The surface this binder covers lies on the UEV domain of human tumor susceptibility gene 101 protein. It is largely helical, with a patch of valines and leucines among polar and acidic side chains, bordered by loops.

Target sequence: AVSESQLKKMVSKYKYRDLTVRETVNVITLYKDLKPVLDSYVFNDGSSRELMNLTGTIPVPYRGNTYNIPICLWLLDTYPYNPPICFVKPTSSMTIKTGKHVDANGKIYLPYLHEWKHPQSDLLGLIQVMIVVFGDEPPVFSRP

The starting design is a 71-residue minibinder: QPSSSPEYREHIRRLLRRHLLKVLLNPGASLSIRIHDARTFVESATPEERRREPKGRRAARRFLREIAAAQ

Co-folded model of the target and the binder:
Amino acid sequence: AVSESQLKKMVSKYKYRDLTVRETVNVITLYKDLKPVLDSYVFNDGSSRELMNLTGTIPVPYRGNTYNIPICLWLLDTYPYNPPICFVKPTSSMTIKTGKHVDANGKIYLPYLHEWKHPQSDLLGLIQVMIVVFGDEPPVFSRP
Amino acid sequence: QPSSSPEYREHIRRLLRRHLLKVLLNPGASLSIRIHDARTFVESATPEERRREPKGRRAARRFLREIAAAQ
Repeated sequence: AVSESQLKKMVSKYKYRDLTVRETVNVITLYKDLKPVLDSYVFNDGSSRELMNLTGTIPVPYRGNTYNIPICLWLLDTYPYNPPICFVKPTSSMTIKTGKHVDANGKIYLPYLHEWKHPQSDLLGLIQVMIVVFGDEPPVFSRP
Repeated sequence: QPSSSPEYREHIRRLLRRHLLKVLLNPGASLSIRIHDARTFVESATPEERRREPKGRRAARRFLREIAAAQ
């Protein structure tokens, strides 16, 4: 388990460190299969920044069963005032199902992200919306 | 471009309300998630949702009261 102290180190260069740590703790406490990871994020202009992401699975009910959907939520260093950048991360046993909410690269598009406004928008609310949307329109399907 | 029509937003909202209720009533779900989803159900309800969902609201409030009493 990652401690609050370890999280503070991961986000030491973030503008809103305490807010980011608090929300991350809330998420990993509730969703045990999401873990914080520090890694390089490459922006569209080619620059990179060491950012924390939350990577793992969320449990999505679909037609009477529960599917563990792999995701990655990148927290920008301006979090929570800007939304995370979110991806579906298919394993070798599954394929991305593109649609209105997921592109071929796995990037997630949701009104919740587009209309993000702190403090009404947060990671727990986002995950609730993801679970519902992906339960209605699954973002992956099994490889044959 | 994500779908943002009022009809689609209402569809997702209805699904969210149903999901939150299912989770808080599911004894097999994580207690922490049940608590958070029950709080979301009660606290985020619109006036119309409060009128439309009286049984769900009673169940969520009872659940939260029981949790508070157990602490």

The binder's first helix runs from target His101 and Glu115 across Val133 and Val132, while its second lies against target Leu30, Tyr31 and Leu124. Both reach target Gln128. All complexes here are modeled, and all binding outcomes are predicted from them rather than measured. Each step mutates the running best, initially the starting design.

## Step 1: Position 16

In this model, p.Leu16Phe appears to leave the binder far worse at binding the target. Leu16, in the first helix, rests against target Gln128 and Val132. Phenylalanine meets Tyr112 and Val129 instead, and the binder shifts, losing its contacts from His11 and Leu15 to target Asp136. That rearrangement may cost more than the new packing provides, and leucine stays.

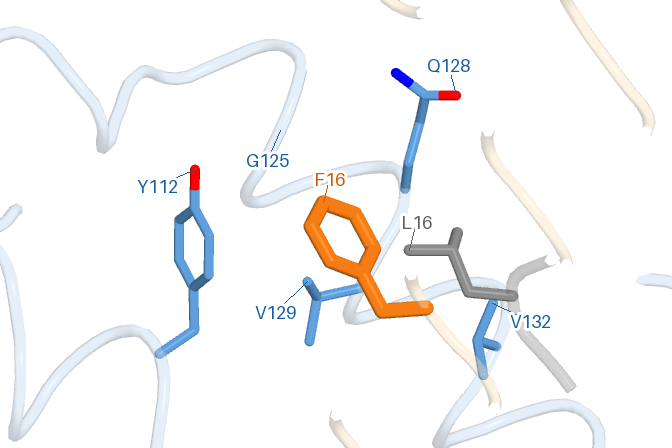
Binder p.Leu16Phe, with the old side chain gray, the new one orange, and target Tyr112, Gly125, Gln128, Val129 and Val132 blue. Dashes in these pictures mark polar contacts in a single prediction; only those that persist from model to model count as bonds in the text.

## Step 2: Position 11

The predicted verdict on p.His11Leu is reduced binding. His11, in the first helix, hydrogen-bonds to target Asp136. Leucine has no polar group to offer that carboxylate and finds no lasting partner, which probably explains the decline. Histidine is retained.

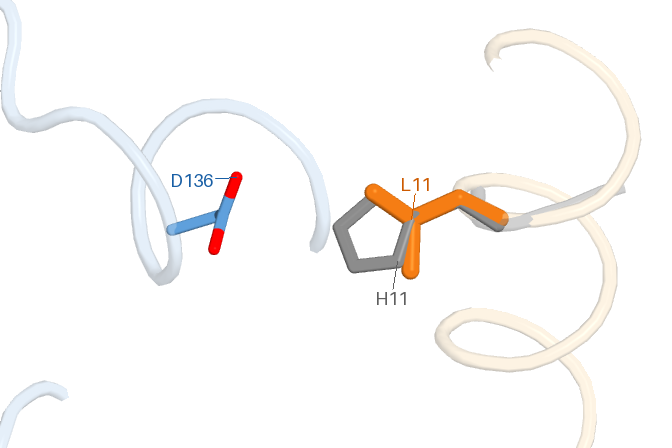
Binder p.His11Leu beside target Asp136.

## Step 3: Position 33

Modeling p.Ile33Phe against the target places it far below the running best. This second-helix residue keeps its contacts with target Leu30 and Tyr31 and adds Pro59. However, binder Ser32 loses target Leu30, and binder His11 loses its hydrogen bond. The larger ring may disturb how the helices sit, and it is not kept.

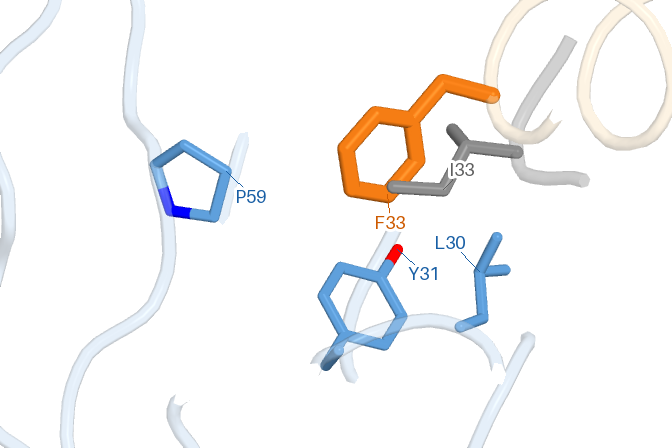
Binder p.Ile33Phe with target Leu30, Tyr31 and Pro59.

## Step 4: Positions 4, 32 and 33

In this model, p.Ser4Pro + p.Ser32Leu + p.Ile33Leu appears to make binding slightly better. In the binder's opening loop, proline grazes target His101 and Pro111, where serine has no steady partner. In the second helix, Leu32 keeps target Leu30 and adds Asn26, while Leu33 keeps Leu30 and trades Tyr31 for Gln128. Binder His19 also gains a hydrogen bond to target Gln128.

More nonpolar surface around target Leu30 may help, but no single mutation can take the credit. All three are carried forward.

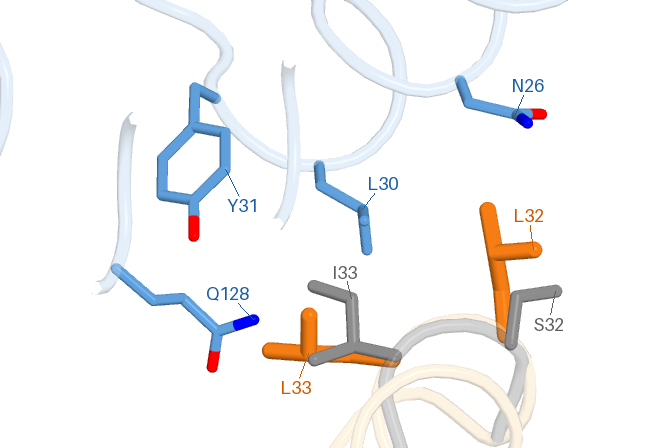
Binder p.Ser32Leu + p.Ile33Leu with target Asn26, Leu30, Tyr31 and Gln128, the old binder overlaid on the new pose.

## Step 5: Position 8

The computed verdict on p.Tyr8Leu is greatly reduced binding. Tyr8, in the first helix, lies against target Lys100 and His101 and hydrogen-bonds to the latter. With leucine, the binder cannot be placed reliably. Losing both the ring and the hydroxyl plausibly removes an anchor, and tyrosine stays.

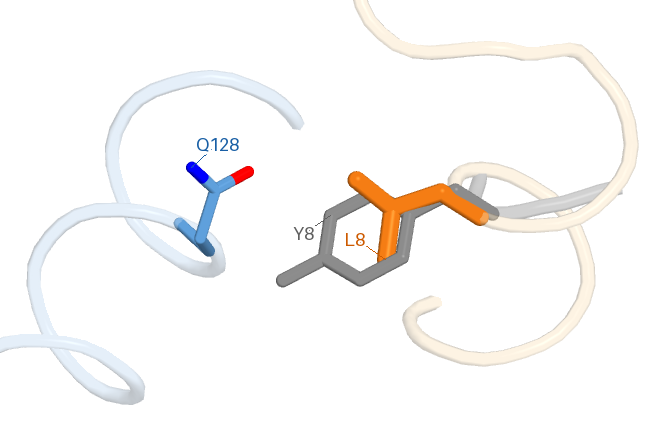
Binder p.Tyr8Leu with target Gln128, the old binder overlaid on the new pose.

## Step 6: Positions 36 and 37

The prediction for p.His36Leu + p.Asp37Asn places it far below the running best. In the second helix, His36 hydrogen-bonds to target Asp122 and touches Leu124; leucine keeps only the Leu124 contact. Asn37 preserves aspartate's hydrogen bond to target Gln128. The lost bond to Asp122 is the likelier cause, although removing the charge at position 37 could also matter. Neither mutation is kept.

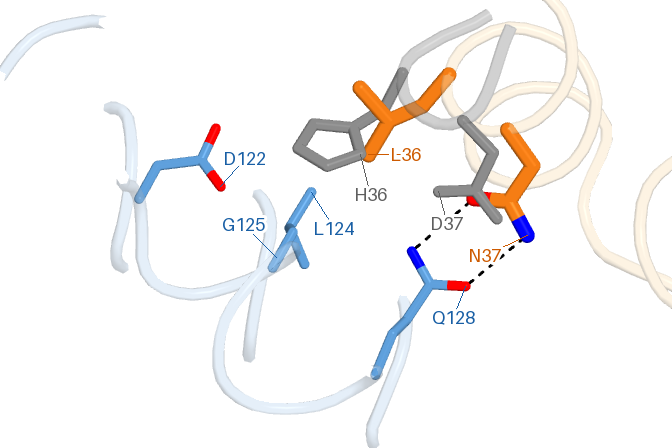
Binder p.His36Leu + p.Asp37Asn with target Asp122, Leu124, Gly125 and Gln128.

## Step 7: Position 15

In this model, p.Leu15Ile appears to leave the binder worse at binding. Leu15, in the first helix, spans target Val132 and Asp136, whereas isoleucine reaches only Val132. Binder Ile12 also loses target Val133. The two isomers are equally large, so branching nearer the backbone seems to fit less well here. Leucine remains.

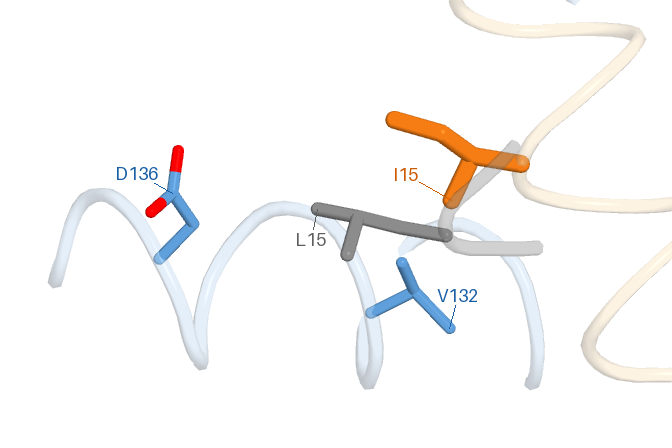
Binder p.Leu15Ile beside target Val132 and Asp136.

## Step 8: Positions 4 and 32

The predicted verdict on p.Pro4Ser + p.Leu32Thr is essentially unchanged binding. Position 4 swaps faint contacts with target His101 and Pro111 for one with Lys100. Thr32 only brushes target Asn26 and Leu124, where leucine sits against Asn26 and Leu30. Unless the changes offset each other, neither binder position seems critical. The running best keeps Pro4 and Leu32.

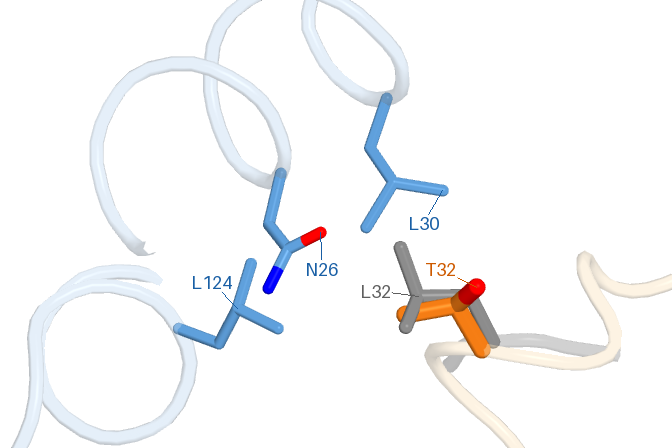
Binder p.Leu32Thr with target Asn26, Leu30 and Leu124.

## Step 9: Position 36

Modeling p.His36Met puts it far below the running best. Histidine engages target Asp122 and Leu124, but the methionine variant yields no trustworthy arrangement of the complex. Methionine offers nonpolar bulk without a side-chain hydrogen-bond donor. Together with step 6, this suggests that the bond to Asp122 matters, and His36 stays.

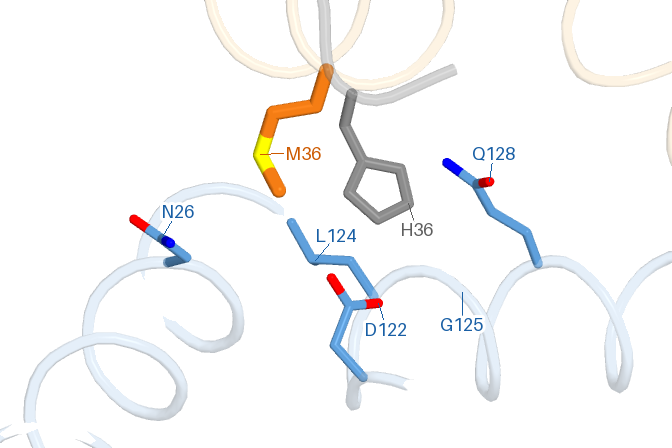
Binder p.His36Met with target Asn26, Asp122, Leu124, Gly125 and Gln128.

## Step 10: Positions 3 and 16

In this model, p.Ser3Pro + p.Leu16Tyr appears to leave the binder better at binding the target. Loop position 3 has no stable contact before or after. At position 16, leucine touches target Gln128 and Val129, while tyrosine covers Tyr112, Gly125 and Val129, making it the likelier contributor. Both mutations are carried forward.

Given phenylalanine's result in step 1, a ring alone cannot be the explanation. The hydroxyl or the mutations adopted in between may make the difference, but no hydrogen bond from Tyr16 to the target is seen.

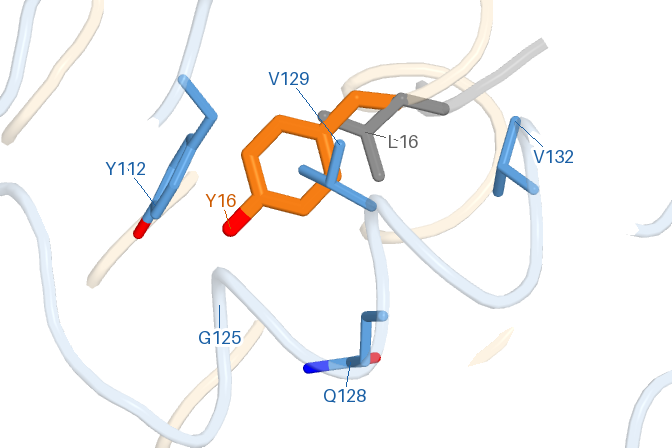
Binder p.Leu16Tyr with target Tyr112, Gly125, Gln128, Val129 and Val132.

## Step 11: Positions 19, 36 and 44

For p.His19Tyr + p.His36Arg + p.Ser44Glu, the computed verdict is sharply reduced binding. His19, in the first helix, hydrogen-bonds to target Gln128 and leans on Val132. In the second helix, His36 bonds to target Asp122, and Ser44 skims target Gln120. The variant has no dependable placement, so the blame cannot be divided. Larger side chains may fit the histidine sites poorly, and none of the mutations is kept.

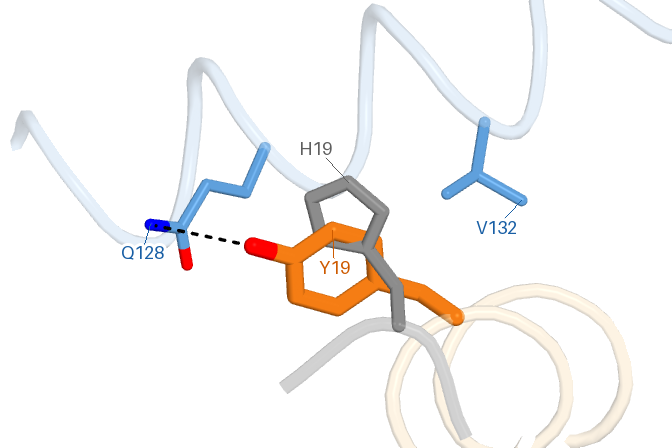
Binder p.His19Tyr beside target Gln128 and Val132.

## Step 12: Position 12

The prediction for p.Ile12Thr places it slightly above the running best. Both side chains contact target Val133 from the first helix. With threonine, binder His11 regains its hydrogen bond to target Asp136 and binder Leu15 settles against that same residue, although binder Tyr8 loses its packing with target His101. The smaller side chain may let the helix sit more comfortably. Thr12 is carried forward.

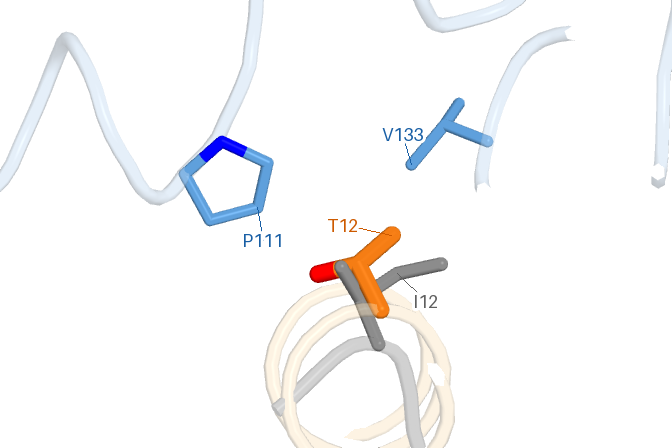
Binder p.Ile12Thr with target Pro111 and Val133.

## Step 13: Position 16

In this model, p.Tyr16Leu appears to weaken binding. Leucine still reaches target Tyr112 and Val129 but not Gly125. Along the helix, binder Tyr8 loses its hydrogen bond to target His101, and binder Thr12 and Leu15 lose target Val133 and Asp136, respectively. Because Pro3 is still present, this reversal isolates a benefit of Tyr16, perhaps in seating the whole helix. Tyrosine stays.

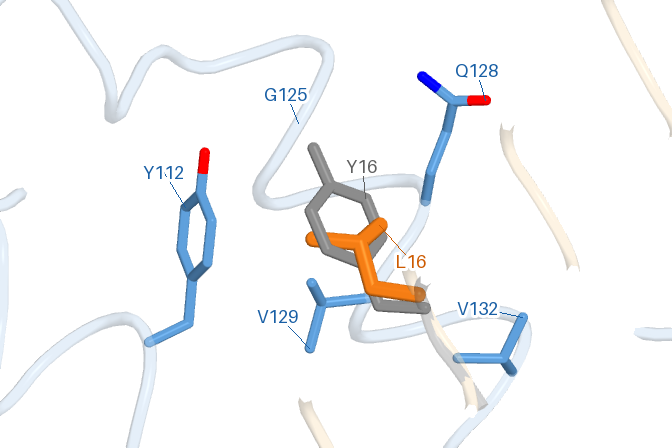
Binder p.Tyr16Leu with target Tyr112, Gly125, Gln128, Val129 and Val132.

## Step 14: Position 15

The predicted verdict on p.Leu15Trp is greatly reduced binding. Tryptophan touches target Val132 and Asp136, just as leucine does, but binder His11 loses its bond to Asp136 and binder Thr12 parts from target Val133. The bulky indole probably displaces its neighbors one helical turn away. Leu15 is retained.

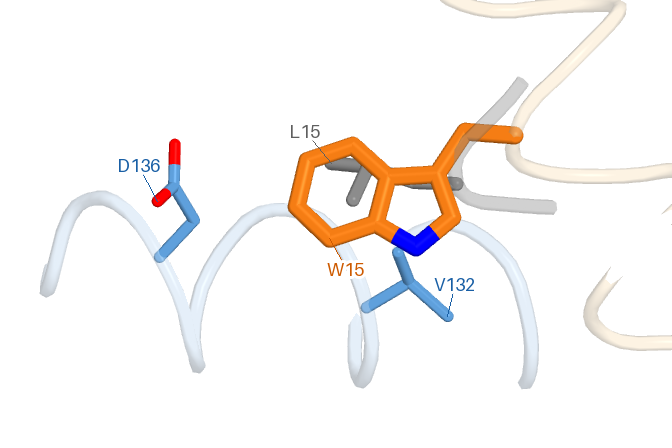
Binder p.Leu15Trp beside target Val132 and Asp136.

## Step 15: Positions 12 and 33

Modeling p.Thr12Phe + p.Leu33Tyr against the target places it far below the running best. Binder Thr12 rests on target Val133, and binder Leu33 on target Leu30 and Gln128. With a ring at both positions, the binder's placement becomes uncertain. Crowding would agree with steps 3 and 12, though either mutation could be responsible. Neither is adopted.

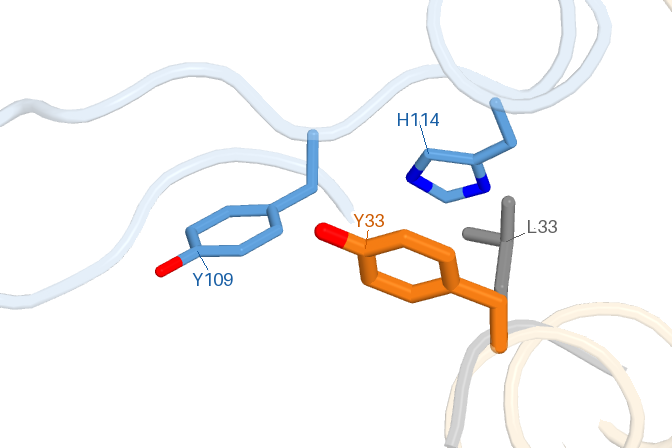
Binder p.Leu33Tyr with target Tyr109 and His114, the old binder overlaid on the new pose.

## What the target wants from a binder

The overall best is the design from step 12, predicted to bind far better than the start. It carries p.Ser3Pro + p.Ser4Pro + p.Ile12Thr + p.Leu16Tyr + p.Ser32Leu + p.Ile33Leu.

Final sequence: QPPPSPEYREHTRRLYRRHLLKVLLNPGASLLLRIHDARTFVESATPEERRREPKGRRAARRFLREIAAAQ

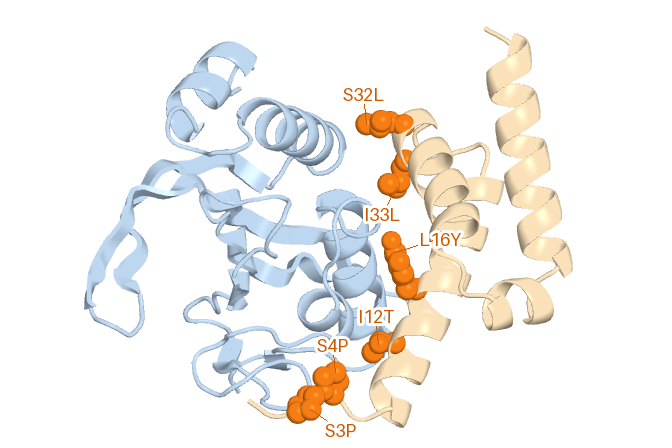
The whole final complex, with the target pale blue, the binder pale orange, and side chains that differ from the start as orange spheres.

On the binder's first helix, the predictions favor Tyr8 and His11 as hydrogen-bonding partners for target His101 and Asp136. Against the target's valines, they prefer leucine at 15, tyrosine at 16 and, slightly, a compact threonine at 12. On the second helix, they favor His36 facing target Asp122 and a medium-sized aliphatic residue at 33 against target Leu30.

Binder His19 and Asp37 hydrogen-bond to target Gln128, and binder Arg9 forms a salt bridge with target Glu115, though none is tested alone. Binder positions 4 and 32 appear more forgiving.

The predictions argue against nonpolar replacements at binder positions 8, 11 and 36, isoleucine or tryptophan at 15, and aromatic bulk at 33. Phenylalanine at 16 is also disfavored, at least in the starting design. They generally favor side chains that fit their own site while leaving neighboring contacts intact.